# Side-chain changes in a minibinder for a YafO family toxin

The target is a YafO family toxin of a type II toxin-antitoxin system from Gammaproteobacteria.

Target sequence: MSDKVRIFAYKPFKDSLSPDVYDALKNKFREYKEKGVQPHDFGRDTTFDFPEKLRLSGLRHIYIKDKTSKRWNLKKFAFDKTSNTALIYSSNYFDDNCYLLIGLLDNAHHAYKNNLLYLLEMSDIADSFSNKNL

Starting minibinder sequence: MSKFKVSKKAAKKVVKRSEKAAKKSGKKLSKITEYLEAALLANSKENVYLDPYDADIYFDPYTGEFYFYDSFGNRYRL

A model of the two together, with the target as the first chain:
Amino acid sequence: MSDKVRIFAYKPFKDSLSPDVYDALKNKFREYKEKGVQPHDFGRDTTFDFPEKLRLSGLRHIYIKDKTSKRWNLKKFAFDKTSNTALIYSSNYFDDNCYLLIGLLDNAHHAYKNNLLYLLEMSDIADSFSNKNL
Amino acid sequence: MSKFKVSKKAAKKVVKRSEKAAKKSGKKLSKITEYLEAALLANSKENVYLDPYDADIYFDPYTGEFYFYDSFGNRYRL
């Protein structure tokens, strides 16, 4: 795919990171979606399967390599690469080259147990963006 | 952080023109893309630093509005 990708931000997320960290993440994410080549520090990229509200919202996450990312160099497929940090984002239904960066999830291995209210709030943001007519 | 200057008069004119076109056509084209590219064109002679794909553009999920800040911290709704 050679189309340009546009990245939008949820401001509280961008403000939670230093400008350098945010810019690096944004540029890496843009390149990933534009070229389809998985960056070495991005792992599994998927939806949330449960509950139905999260699944239908279009909320997605990508695991980011962190200190818990042991043996990623031994894993053949990106889907097998998980960690305790995840980038939370959403696509847009009307323009699949537009994405919203929503947040980072700490303690991602136990997201449903420890972060359900946070994820439900993020799903509202994702639902709003995914259905926004651009 | 991306920084750019946009004339308030030029930006308002571009926003008004793009809103009118989007309302009439019903096209899938991104309204934000049209606004940013038109703002870049309108300010190219003023030596402003615009990159519509690198600009920090925010989404307010409560209002459904997109917005950005100039180098002076002024907020602009798209």
């Amino acid at each position: 795919m050679s189309d340009k990708v546009r990245i939008f931000a949820y401001k509280p997320f961008k403000d939670s990171l230093s400008p350098d960290v945010y810019d690096a993440l944004k540029n890496k994410f843009r390149e990933y979606k534009e070229k389809g080549v998985q960056p070495h520090d991005f792992g599994r990229d998927t939806t949330f399967d449960f509950p139905e509200k999260l699944r239908l919202s279009g909320l997605r996450h990508i695991y980011i390599k962190d200190k818990t990312s042991k043996r990623w160099n031994l894993k053949k497929f990106a889907f097998d690469k998980t960690s305790n940090t995840a980038l939370i984002y959403s696509s847009n239904y009307f323009d699949d080259n537009c994405y919203l960066l929503i947040g980072l999830l700490d303690n991602a291995h136990h997201a449903y147990k420890n972060n359900l209210l946070y994820l439900l709030e993020m799903s509202d943001i994702a639902d709003s963006f995914s259905n926004k007519n651009l | 952080m991306s920084k750019f200057k946009v004339s308030k008069k030029a930006a308002k004119k571009v926003v008004k023109r793009s809103e009118k076109a989007a309302k009439k056509s019903g096209k899938k084209l991104s309204k934000i893309t049209e606004y940013l590219e038109a703002a870049l064109l309108a300010n190219s002679k003023e030596n402003v630093y615009l990159d519509p794909y690198d600009a920090d553009i925010y989404f307010d999920p409560y209002t459904g509005e997109f917005y950005f800040y100039d180098s002076f911290g002024n907020r602009y709704r798209l």

All structures and binding effects described here are computed predictions, not experimental findings.

## Trial 1

With M1G, F59Y, P61E and F66Y made together in the starting binder, the model expected binding to fall sharply. No reliable complex emerged. Binder F59 had rested against target L100, S128, F129 and K132, binder F66 against target F8, F129, K132 and L134, and binder P61 against target Y10 and I125. Adding hydroxyls and a charge to this largely nonpolar interface may have been costly, though no single change could be blamed. The starting design was kept.

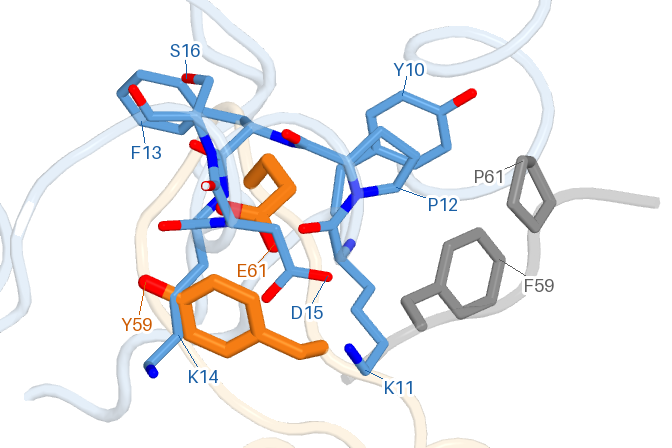
F59Y and P61E, with the variant laid onto the earlier pose near target Y10, K11 and F13; old side chains are gray, new ones orange and target residues blue. In every panel, a dashed line is a polar contact in that particular model; the description keeps to bonds found in a majority of the models.

## Trial 2

The predicted effect of Y58K on binding was a large decrease. Binder Y58 had lain against target A9, K11 and K14 and hydrogen-bonded to K14, whereas the variant could not be placed with confidence. An aromatic ring can cover the hydrocarbon stems of lysines, while another lysine probably repels their charged tips. Y58 stayed.

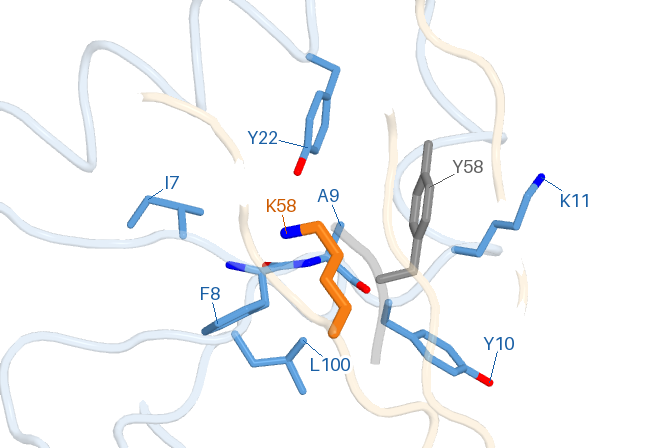
Y58K, with the variant laid onto the earlier pose near target F8, A9, Y10 and K11.

## Trial 3

Predicted affinity was reduced after D54E and A55R, which were dropped. Binder E54 kept the salt bridge to target R30, but both loop positions lost their backbone hydrogen bonds to target K26, and the binder docked differently. Arginine may have been a poor neighbor for these positive target residues.

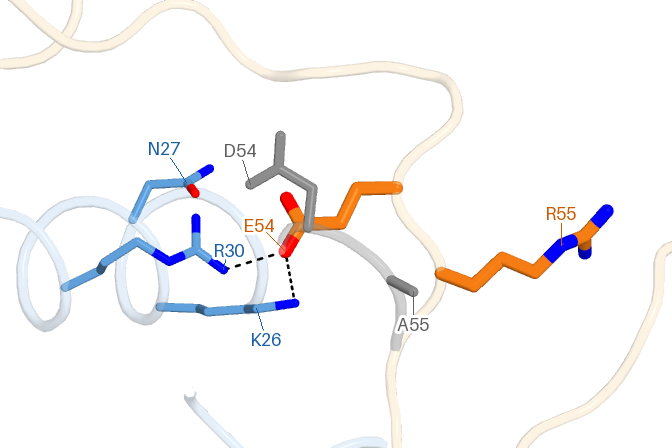
D54E and A55R beside target K26, N27 and R30.

## Trial 4

Together, Y58W and P61D were computed to lower affinity and were rejected. The model found no dependable binding position. Tryptophan may have been too bulky beside the target's lysines, or aspartate too polar to replace the binder's proline against target Y10 and I125.

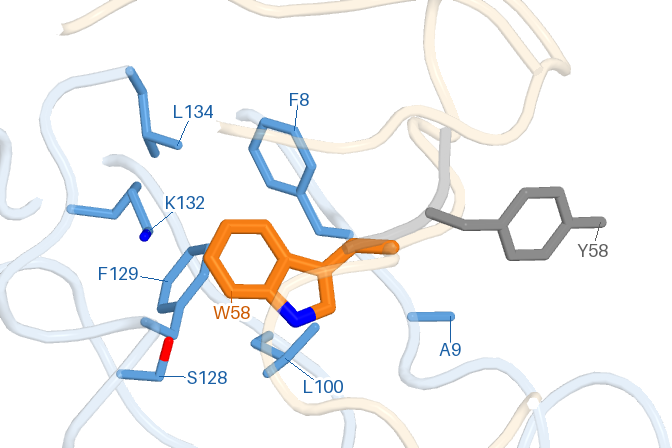
Y58W with target residues including F8, A9, L100 and F129.

## Trial 5

In the S18E variant, the modelled interaction with the target was strengthened, making it the best design so far. Position 18, in the binder's first helix, had no lasting target contact before or after. Elsewhere, binder Y53 gained contact with target V5 and a hydrogen bond to target E34. Any benefit was presumably indirect, perhaps from glutamate's greater helix preference or from a negative charge complementing the basic target surface.

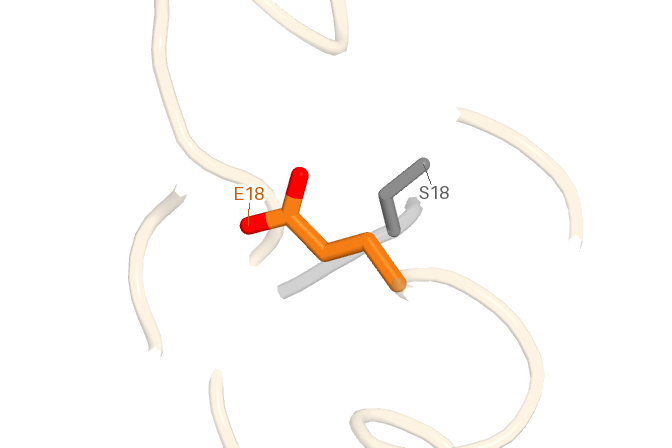
S18E, with the old binder laid onto the new pose and no target residue close enough to draw.

## Trial 6

With F59H and P61S, predicted binding deteriorated greatly, and both were discarded. No credible complex was obtained. Binder F59 had combined a backbone hydrogen bond to target A9 with ring contacts to target L100 and F129. Histidine and serine probably covered the target's hydrophobic surface less well than phenylalanine and proline.

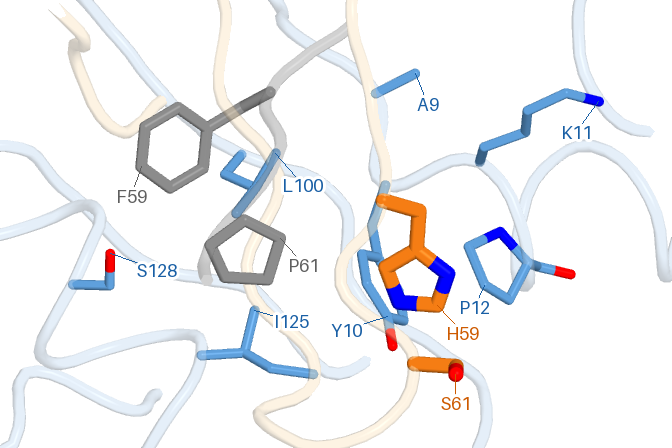
F59H and P61S, with the variant laid onto the earlier pose near target Y10, L100, I125 and S128.

## Trial 7

For P52I, Y53H, Y58Q and Y69W, the model expected a steep fall in binding, and none was kept. The binder's placement became uncertain. Its P52 had touched target R6 and F8, and its Y53 had spanned target K4, V5, R6, R30 and E34. Binder Y58 and Y69 had both met target K11. With so much of the interface altered, the cause could not be isolated.

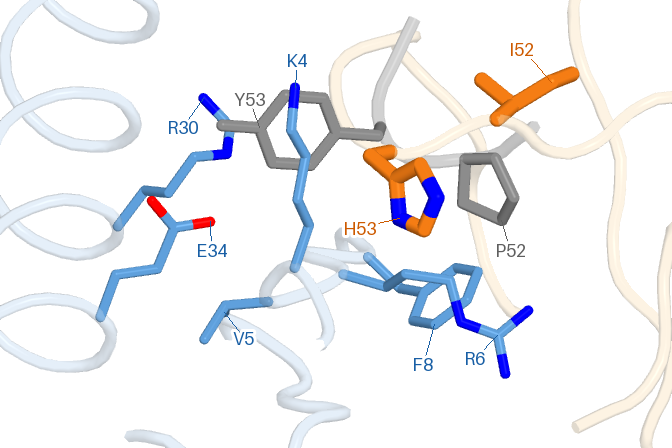
Y53H and P52I near target K4, V5, R6, F8, R30 and E34.

## Trial 8

The predicted effect of T63D and N74R was an increase in binding, and the pair joined S18E in the best design so far. Neither binder position, one in a loop and one in a strand, engaged the target consistently before or after. The contacts did not explain the gain.

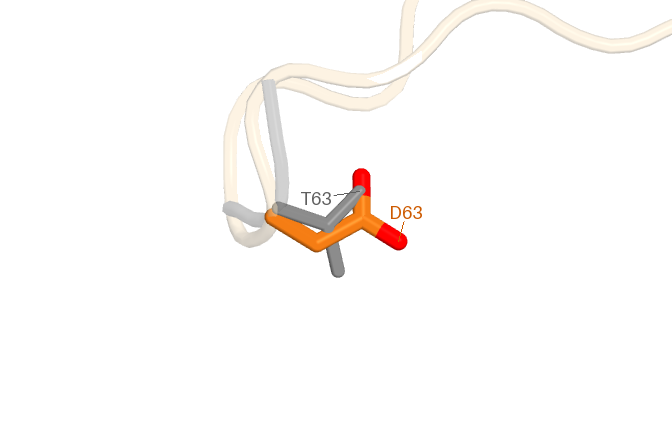
T63D, with no target residue near enough to show.

## Trial 9

After I57Q and E65D, predicted affinity was greatly reduced, so both were abandoned. Binder Q57 still touched target F8 and kept its backbone hydrogen bond to target A9, while binder D65 gained a salt bridge to target K132. However, binder P52 lost target F8, and binder D51 switched its salt bridge from target R6 to K4. A polar amide may have suited F8 poorly, and the new salt bridge was evidently not enough to compensate.

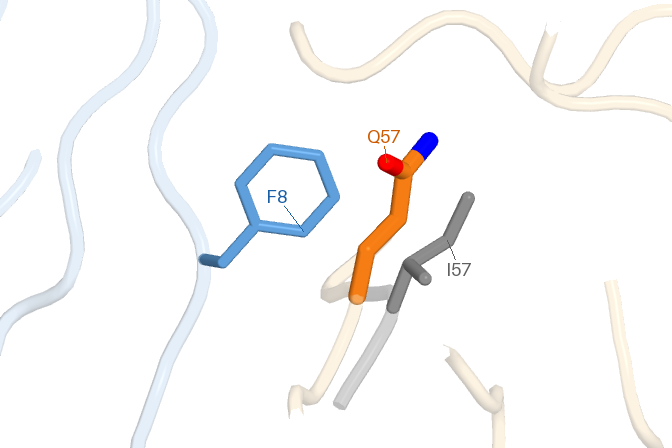
I57Q beside target F8.

## Trial 10

I32V and S44D were computed to enhance affinity and entered the best design so far. Binder I32 had touched target F8 at the start, but by now neither position contacted the target steadily, with either side chain. Instead, binder M1 gained contact with target F8 and a backbone hydrogen bond to target D95. A better-seated N-terminus may have contributed.

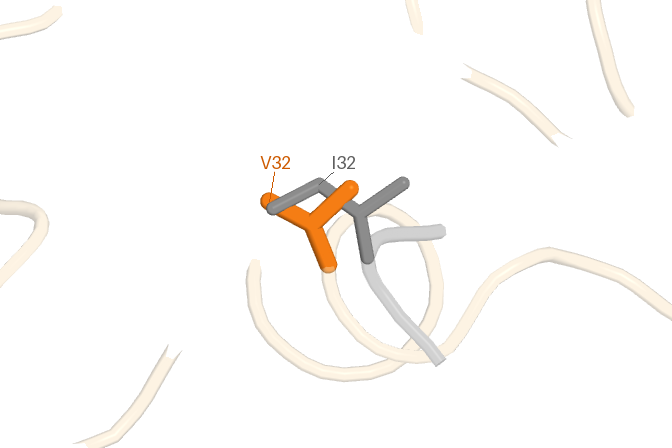
I32V, with no target residue within drawing range.

## Trial 11

In the A10F variant, the modelled interaction was roughly preserved, and the change was not adopted. Neither side chain at this binder helix position held a target contact. Binder F66 gained target F129, while binder M1 lost target R6, F8 and D95, so these indirect effects may have offset each other.

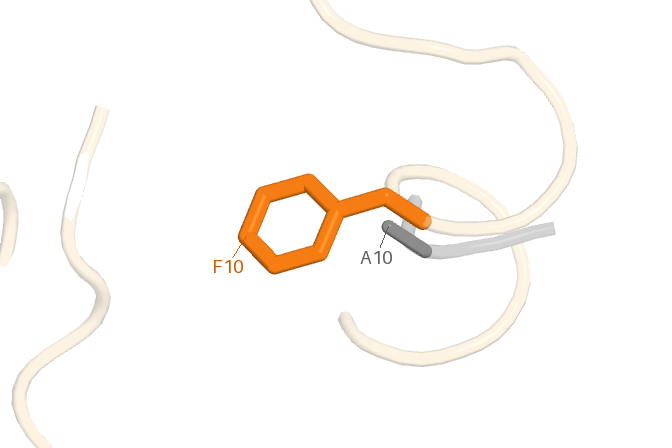
A10F, with no target residue close enough to appear.

## Trial 12

When Y58K was tried on the updated binder, predicted binding deteriorated sharply, and tyrosine was again retained. This time the model gave a shifted complex. Binder K58 still lay against target A9, K11 and K14, but the hydrogen bond to K14 gave way to a close approach of like charges, supporting repulsion as an explanation. Binder M1 also lost target D95 and C98.

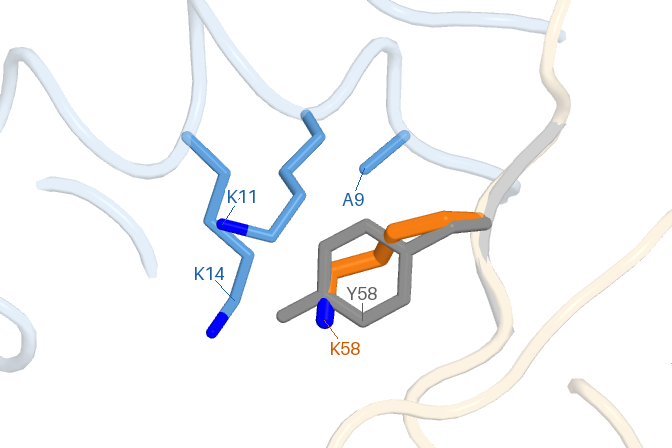
Y58K beside target A9, K11 and K14.

## Trial 13

For D51A and I57M, the model expected binding to fall a long way, and the pair was set aside. Binder M57 preserved the contacts with target F8 and A9, but binder A51 could not replace the aspartate's salt bridge to target R6. Binder M1 also let go of target F8, D95 and C98. The missing charge was a plausible cause, although methionine's flexibility might also have mattered.

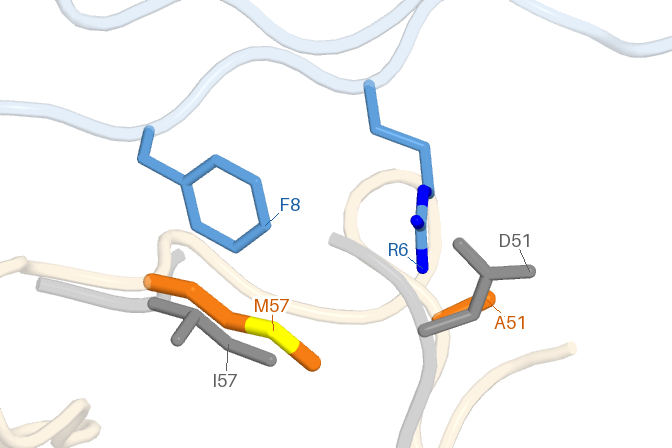
I57M and D51A near target R6 and F8.

## Trial 14

The predicted effect of A10F, K12E, I57Y and Y58F was an increase in binding, and all four passed into the best design so far. Binder Y57 kept target F8 and the backbone bond to target A9. Binder F58 still covered target A9, K11 and K14 without hydrogen-bonding to K14, suggesting that the ring mattered more than the hydroxyl.

Binder F10 and E12 had no stable target contacts. Elsewhere, binder A55 regained its backbone bond to target K26 and binder F66 met target F129, while binder D56 lost its salt bridge to target K14. A10F alone had been about neutral, but the credit could not be assigned to any one change.

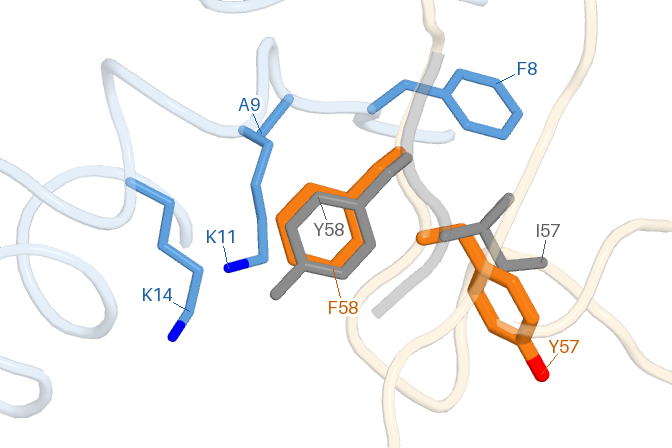
Y58F and I57Y against target F8, A9, K11 and K14.

## Trial 15

Predicted affinity was much reduced after F4L, D51N, F58W and Y62F, and none was carried forward. The model could not settle on a complex. The changes shrank the binder side chain at position 4 beside target F8, neutralized the partner of target R6 and enlarged the ring beside target K11 and K14. Any of these could have hurt, whereas binder Y62 had only grazed target Y10.

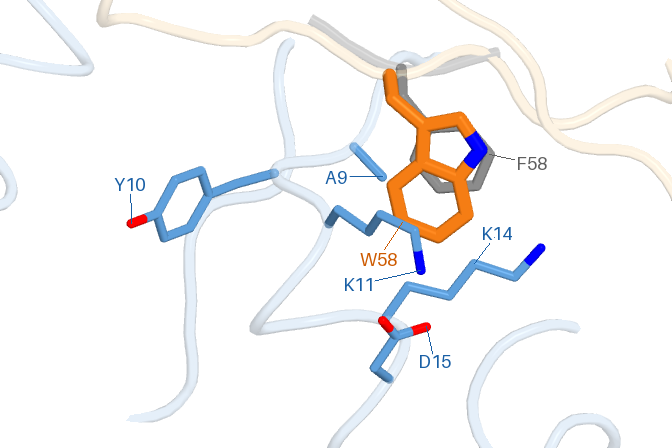
F58W near target A9, Y10, K11, K14 and D15.

## Trial 16

The Y57F and P61N pair was computed to reduce affinity and was rejected. Binder F57 retained its contacts with target F8 and A9. Binder N61 still touched target I125 but lost proline's contact with target Y10 and the backbone bond to target S128, and binder A55 lost its bond to target K26. The contacts pointed more to the proline's removal, without proving it responsible.

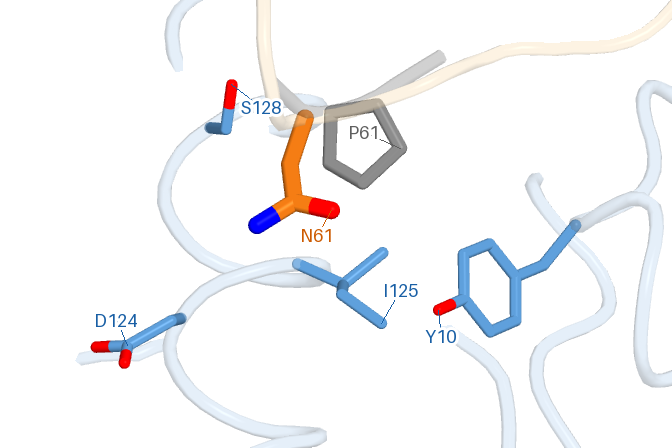
P61N near target Y10, D124, I125 and S128.

## Trial 17

In the Y53W variant, the modelled interaction was greatly weakened, so Y53 remained. Binder W53 still touched target K4 and R30 and hydrogen-bonded to target E34, even adding a backbone bond to R30. It lost target V5 and R6, however, suggesting that the larger ring could not nestle against that stretch of the target as tyrosine had.

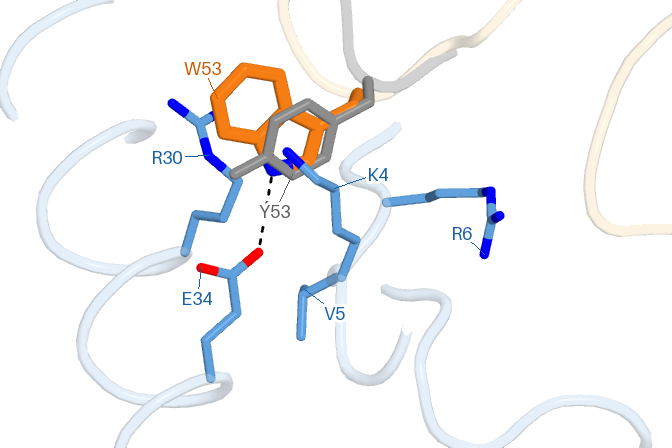
Y53W among target K4, V5, R6, R30 and E34.

## Trial 18

With F4A and F58L, predicted binding deteriorated severely, and both phenylalanines were kept. No trustworthy docking was found. Binder F4 had leaned on target F8, and binder F58 on target A9, K11 and K14. The smaller replacements probably left these surfaces less well covered.

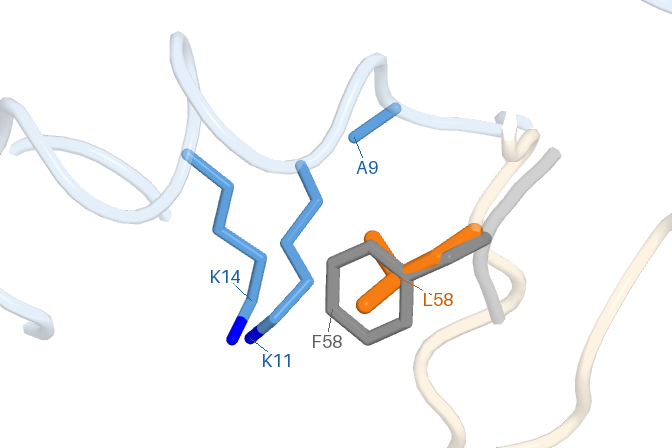
F58L beside target A9, K11 and K14.

## Trial 19

For M1Q and K8P, the model expected a large fall in binding, and neither was retained. Binder M1 had touched target R6, F8, C98 and L134 and made a backbone bond to target D95, whereas Q1 only brushed R6 and D95. Binder Y53 also lost target V5, R6 and E34. Binder position 8 was out of contact, but proline there could have disrupted the first helix, so either change might have been responsible.

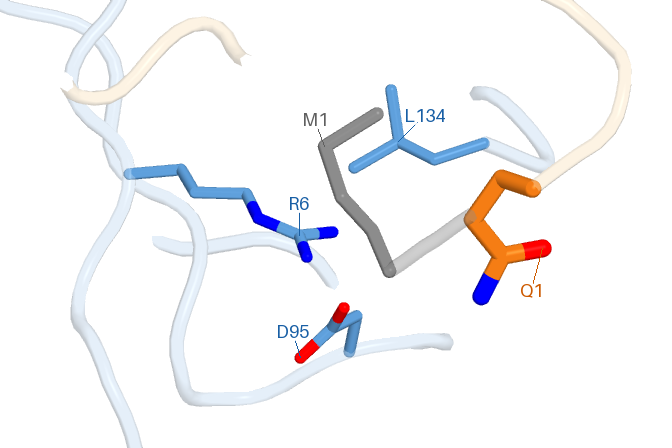
M1Q, with the old binder laid onto the new pose near target R6, D95 and L134.

## The final design and what the target favors

The best design overall came from trial 14 and carried A10F, K12E, S18E, I32V, S44D, I57Y, Y58F, T63D and N74R. Its interface was modelled confidently, and its predicted binding was far better than at the start.

Final sequence: MSKFKVSKKFAEKVVKREEKAAKKSGKKLSKVTEYLEAALLANDKENVYLDPYDADYFFDPYDGEFYFYDSFGRRYRL

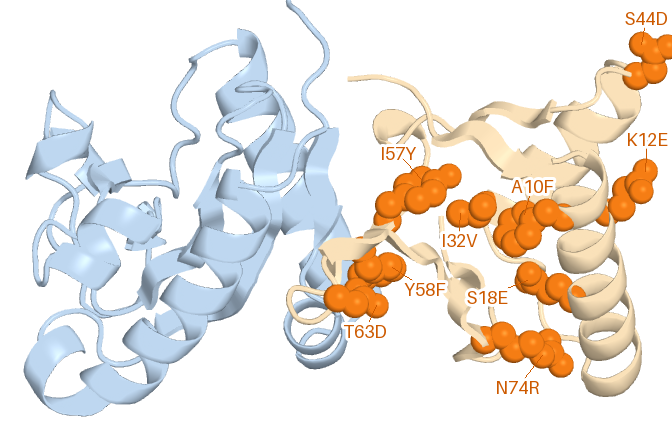
The final complex, with the target pale blue, the binder pale orange and side chains that differ from the start as orange spheres.

The predictions favored a binder strand whose residues 57 and 59 bonded through the backbone to target A9, surrounded by nonpolar side chains. Binder M1, F4, P52, Y57 and F66 gathered around target F8, while binder F59 and P61 covered the surface formed by target Y10, L100, I125 and F129. Beside target K11 and K14, binder position 58 did best with phenylalanine or tyrosine.

At the polar edge, the predictions favored keeping binder Y53 between target R6 and E34, and the aspartates at binder 51 and 56 opposite target R6 and K26. Several gains came with surface changes away from the interface, often acidic ones, for reasons that remained uncertain.

The clearest changes to avoid, each tested alone, were lysine at binder position 58 and tryptophan at 53. On weaker evidence from combined changes, the predictions also favored keeping the proline at 61, the negative charge at 51 and an unbroken first helix, and avoiding more polar replacements at binder positions 1, 59 and 66 or glutamine at 57.